The target is a bacterial SCP2 domain-containing protein. Its site is a largely helical, methionine-rich surface, bordered by a strand and loops that offer polar groups.

Target sequence: MSLEDITTEIRSKAQSMESNGKKVKIDLKDDGVIFIDASTNPPTVSNDDNDADVTLIISEENFEGLMDGSLNPQMAFMMGKLKIDGDMGLALKLGDLFD

The starting design is a 91-residue minibinder: MSEPELMMELFVERYEKFKKMGKKPKKDVLDLLVMIYFVLLHAPELEKKHPKKVEKVREIFKEVYEEYKDDDDKEVKTLLEFIEELLKKLQ

Co-folded model of the target and the binder:
């Protein structure tokens, strides 16, 4: 999938996300960034590389696995495929978005 | 091997490396706590086949809790609370 395709999918999932004022960044390394700003209702999603409360660092391929359910997010973290920087409590709550 | 069993094995390997560190960087502490949380989420299932290994994970958490319970870091405090609340549910 392209960054645009992934961003569109995340924007759709963000419609049900809590507007808690938090900022989340998905760092797809060389493939770019997905930035979620939950200060609005619904949260806004862009590809701007802004400061966030938590950053999820993961390859595009592994992130596609989280989205389609082929990669368990807990296993991705345990194996080092997913790295989390910042607010870990917020990251644990975000796991619900990747059903 | 099930995914929960693999999580437990990966945690044990990480904890052995963690113990060998002199000073423990904050990120390594946070990662270890997240790993403990994920393993304990699966404790009811894991206890059926591996009760002694699960008890070891609980004992490791007790040691880590005593080491970090007075830490001023908000993220460390939050993760300790998450694990404590989880353990209450498992009783």

Binder helix 1 lies against the target's M75 and M78, helix 2 crosses its Q74, F77, M78, M88 and L92, and helix 4 meets the stretch from D87 to L92. Nothing here is measured: the structures are predictions, and each effect on binding is a computed judgement of the modelled interface.

## Design 1: position 6

The mutation is L to F at position 6, where the leucine of helix 1 rests on target M75. Predicted binding is essentially unchanged. The ring finds the same methionine and no further partner, so its extra bulk seems to add nothing, and leucine stays.

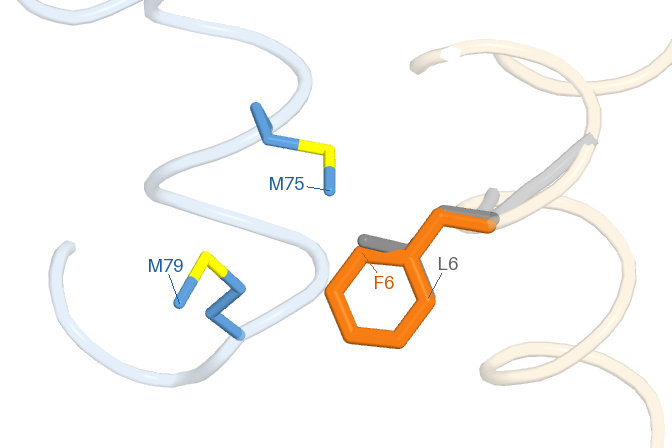
L to F at position 6 near target M75 and M79, with the old side chain gray, the new one orange and target residues blue. In every panel, a dashed line is a polar contact in that particular model; only those that persist from model to model count as bonds in the text.

## Design 2: position 75

In helix 4, E to V at position 75 replaces a glutamate that hydrogen bonds to the backbone of target D87. Computed binding stays about level. The binder docks differently, however, with the valine against target M75, so this says little about the original contact. The mutation is not kept.

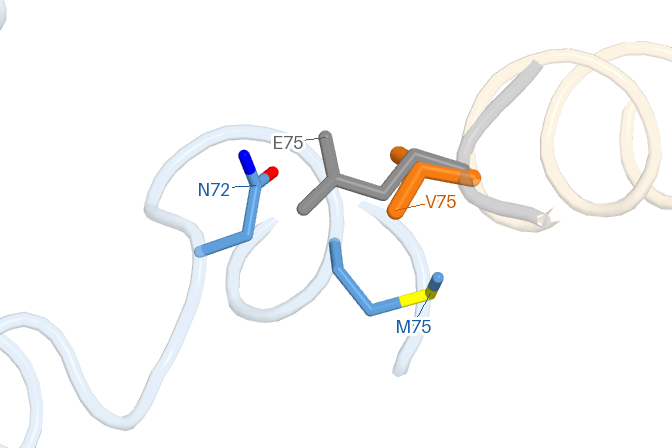
E to V at position 75 with target N72 and M75, the old binder superimposed on the new pose.

## Design 3: positions 31 and 82

This design pairs D to F at position 31 with F to N at position 82. The aspartate lies against target F77, and the phenylalanine covers target G89 and L92. The modelled interaction gets weaker, and the binder has no reliable placement. Losing the nonpolar cover over L92 could explain it, as could crowding at F77.

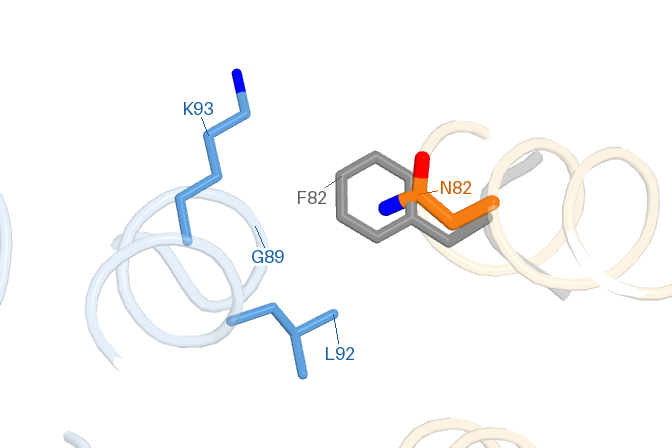
F to N at position 82, with target G89, L92 and K93.

## Design 4: positions 3 and 6

Two helix 1 residues that touch target M75 change together: E to F at position 3 and L to M at position 6. Predicted binding is improved, and this becomes the working design. Both still touch M75, and F3 also reaches target N72. Farther off, binder E75 now leans on target D87 and hydrogen bonds to the backbone of M88. A closer fit around M75 may settle the whole binder, though neither mutation can be credited alone.

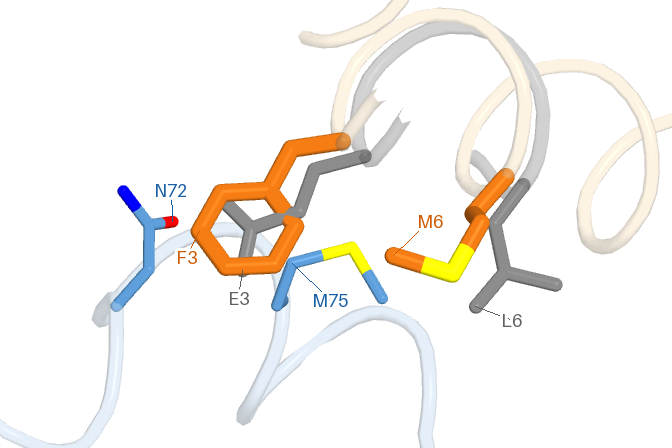
E to F at position 3 and L to M at position 6, beside target N72 and M75.

## Design 5: positions 27 and 38

Helix 2 takes K to I at position 27 and F to K at position 38. In the working design K27 has no consistent partner, while F38 sits among target Q74, F77, M78 and L92. Computed binding goes down sharply, leaving no trustworthy docking. The likelier cause is the lysine, since burying a charge in this greasy patch is costly.

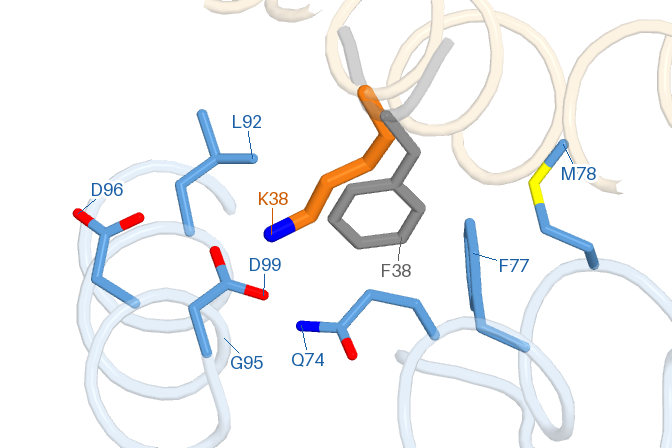
F to K at position 38, with target Q74, F77, M78, L92, G95, D96 and D99.

## Design 6: positions 27 and 82

Here K to F at position 27 changes the same unengaged lysine, and F to D at position 82 replaces the ring over target G89 and L92. Predicted binding is greatly reduced, and the binder's placement is uncertain. As in design 3, a polar residue at 82 is suspect, but again it is not tested alone.

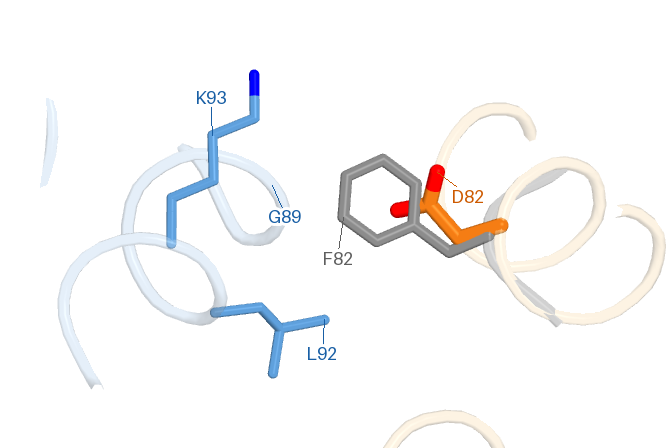
F to D at position 82 near target G89, L92 and K93, the variant superimposed on the earlier design's pose.

## Design 7: position 34

The single mutation V to N at position 34 alters a helix 2 residue in contact with target F77. The modelled interaction gets much weaker, with no dependable complex to inspect. Asparagine is close to valine in size, so polarity is the probable trouble: its amide would give up water for an aromatic face. It is also a poor helix former.

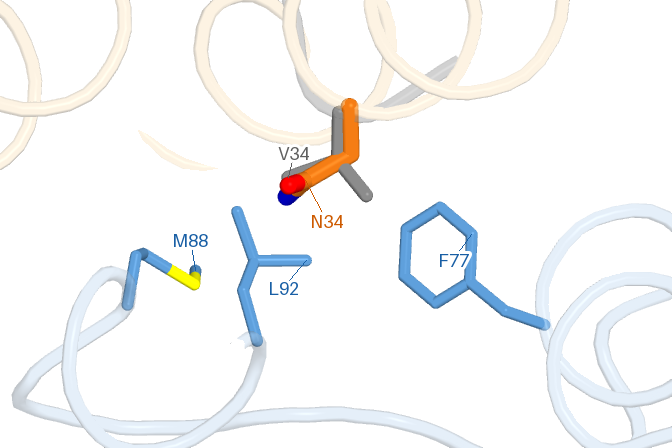
V to N at position 34 with target F77, M88 and L92, the variant overlaid on the earlier design's pose.

## Design 8: positions 35 and 78

Next come M to W at position 35 and T to S at position 78. The methionine nestles against target F77 and M78, while the threonine only grazes target G89. Computed binding drops steeply, and no convincing arrangement emerges. A rigid indole may not fit where the flexible methionine does, although the serine could contribute.

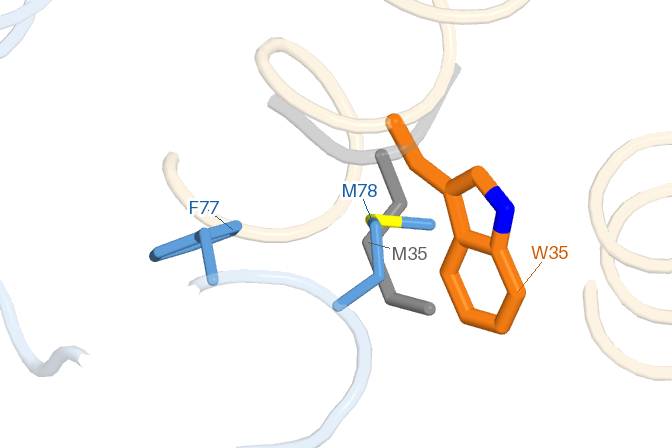
M to W at position 35, beside target F77 and M78.

## Design 9: position 38

With F to I at position 38, a branched aliphatic group replaces the ring that contacts target Q74, F77, M78 and L92. Computed binding goes up, and I38 joins the working design. The isoleucine keeps Q74, F77 and M78 but lets go of L92. The contacts alone do not explain the gain; perhaps a smaller hydrophobe lets helix 2 seat more comfortably.

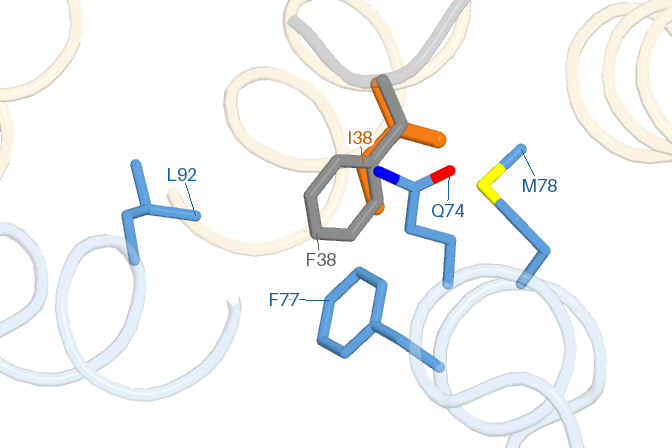
F to I at position 38, among target Q74, F77, M78 and L92.

## Design 10: position 6

The mutation M to T at position 6 shortens a side chain lying on target M75. Predicted binding is strongly reduced. Threonine still touches M75, and binder V34 even picks up target M88, so no lost partner accounts for it. Since leucine, phenylalanine and methionine are all accommodated, the position probably needs a larger nonpolar side chain that suits a helix.

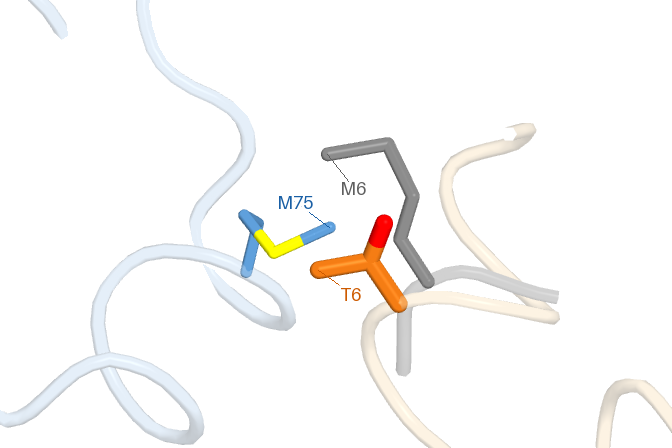
M to T at position 6, next to target M75.

## Design 11: positions 14 and 75

This design combines R to K at position 14 with E to L at position 75. The arginine has no lasting target contact. The glutamate touches target D87 and M88 and hydrogen bonds to the M88 backbone, with its negative charge near that of D87. The modelled interaction becomes far weaker, and the docking is unresolved. Leucine removes the repulsion but cannot make a side-chain hydrogen bond, which may matter more; an effect from position 14 is not excluded.

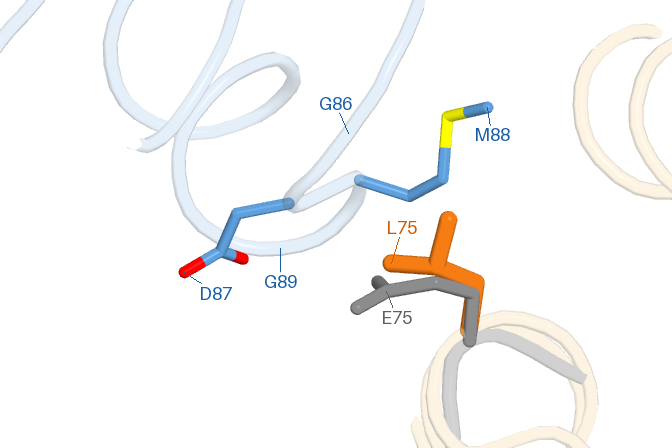
E to L at position 75 with target G86, D87, M88 and G89, the variant overlaid on the earlier design's pose.

## Design 12: positions 7 and 82

The mutations are M to W at position 7 and F to V at position 82. M7 fits against target Q74, M75 and M78, and F82 against target G89 and L92. Computed binding falls a long way, with no well-defined complex. Tryptophan may be too large for its slot, valine too short to replace the ring, or both.

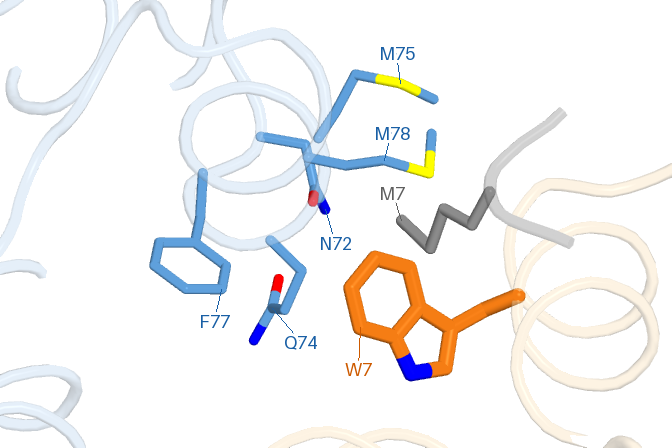
M to W at position 7, with target N72, Q74, M75, F77 and M78.

## Design 13: positions 6 and 42

Here M to E at position 6 accompanies H to N at position 42. The methionine contacts target M75, and the histidine hydrogen bonds to target Q74. Predicted binding is much reduced. Both new residues keep those contacts, but binder M7 loses target Q74, and binder E75 loses its packing against D87 and its bond to the M88 backbone. Given design 10, a charge at position 6 seems the likelier cause.

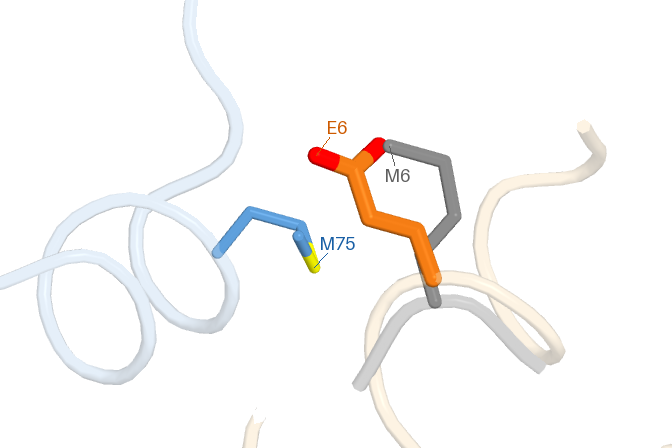
M to E at position 6, next to target M75.

## Design 14: positions 3 and 75

F to E at position 3 restores the starting residue, alongside E to N at position 75. F3 lies on target N72 and M75, while E75 bonds to the target's M88 backbone close to the like-charged D87. The modelled interaction gets much stronger, and both mutations enter the working design.

E3 hydrogen bonds to target N72 and still touches M75. N75 bonds to the backbone of target G86 and M88 while resting against M88, and binder L10 gains target M79. A neutral amide plausibly suits this loop because it can both donate and accept hydrogen bonds without repelling D87, but the two mutations are not tested separately.

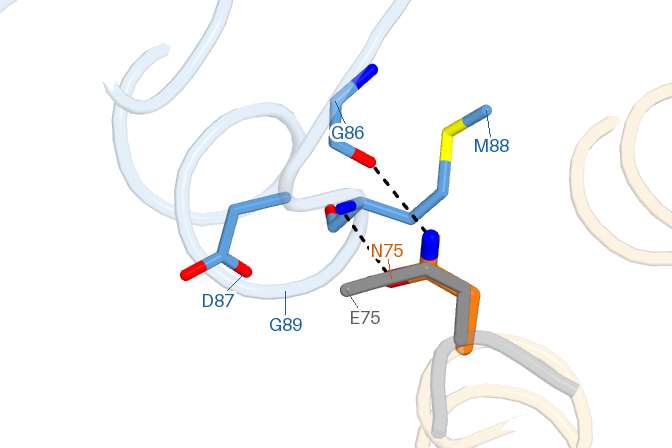
E to N at position 75, with target G86, D87, M88 and G89.

## Design 15: position 27

K to M at position 27 replaces a lysine that, in the current working design, hydrogen bonds to the backbone of target I84. Predicted binding is about the same, so lysine stays. Methionine merely brushes target I84 and M88, suggesting that the hydrogen bond is worth little.

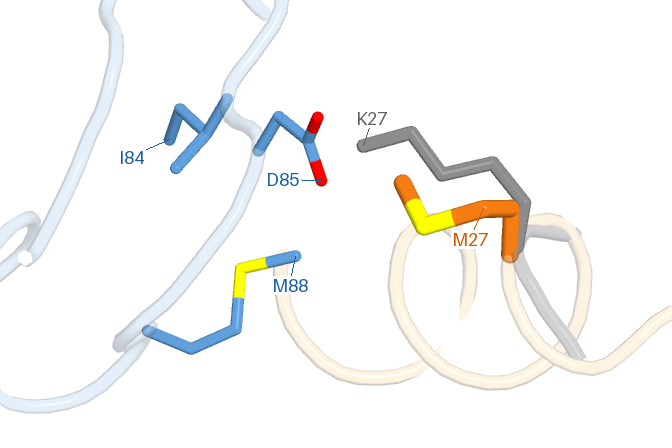
K to M at position 27, near target I84, D85 and M88.

## Design 16: positions 11 and 35

This design joins F to W at position 11 with M to Q at position 35. F11 makes only glancing contact with target M78, and M35 lies against target F77 and M78. Computed binding goes down markedly. Yet W11 packs against M78, Q35 keeps both partners, and binder R14 gains a hydrogen bond to the M78 backbone. The contacts do not explain the loss, though burying a polar amide is a possible cost.

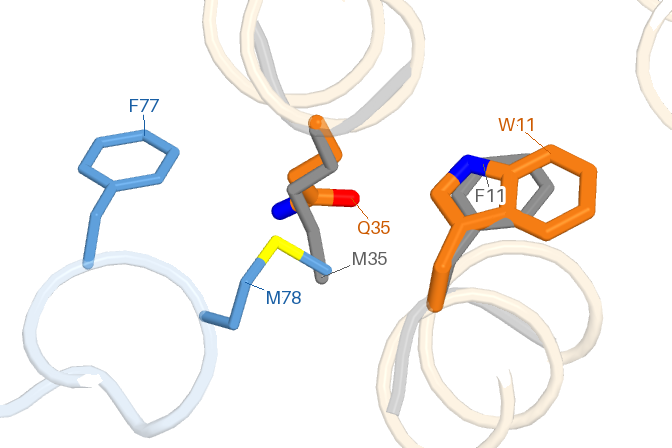
M to Q at position 35 and F to W at position 11, beside target F77 and M78.

## What the target wants

Design 14 is the best overall, with predicted binding far above the start. It differs from the start by L to M at position 6, F to I at position 38 and E to N at position 75.

Its sequence: MSEPEMMMELFVERYEKFKKMGKKPKKDVLDLLVMIYIVLLHAPELEKKHPKKVEKVREIFKEVYEEYKDDDDKNVKTLLEFIEELLKKLQ

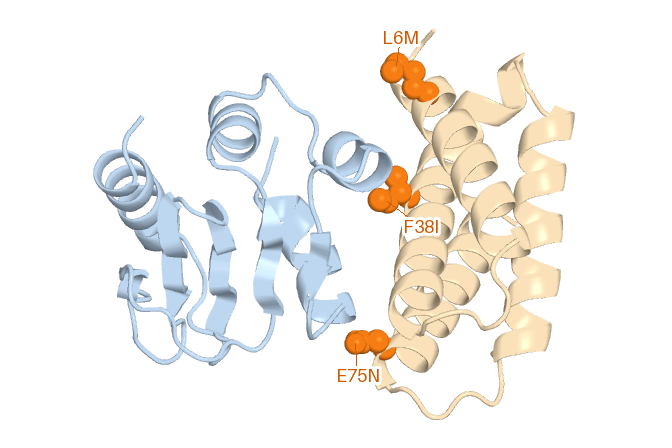
The whole final complex, target pale blue and binder pale orange, with side chains that differ from the start as orange spheres.

The predictions favor a nonpolar centre built from moderately sized side chains. Binder M6, M7 and L10 cover the target's M75, M78 and M79, while V34, M35 and I38 gather around its F77. Binder L30 and L79 meet target M88, and Y37 and F82 meet target L92. Single mutations give the firmest evidence: a sizeable hydrophobe at 6, valine over asparagine at 34, and isoleucine over phenylalanine at 38. Keeping methionine at 7 and 35 and the ring at 82 is supported only by paired mutations.

At the rim, the favored design is polar, with binder E3 bonding to target N72, H42 to target Q74, and a neutral N75 to the backbone on either side of target D87. Position 27 accepts lysine or methionine. The predictions argue against polar or charged groups in the nonpolar centre and, more tentatively, against tryptophan at 7 or 35 and a negative charge beside target D87.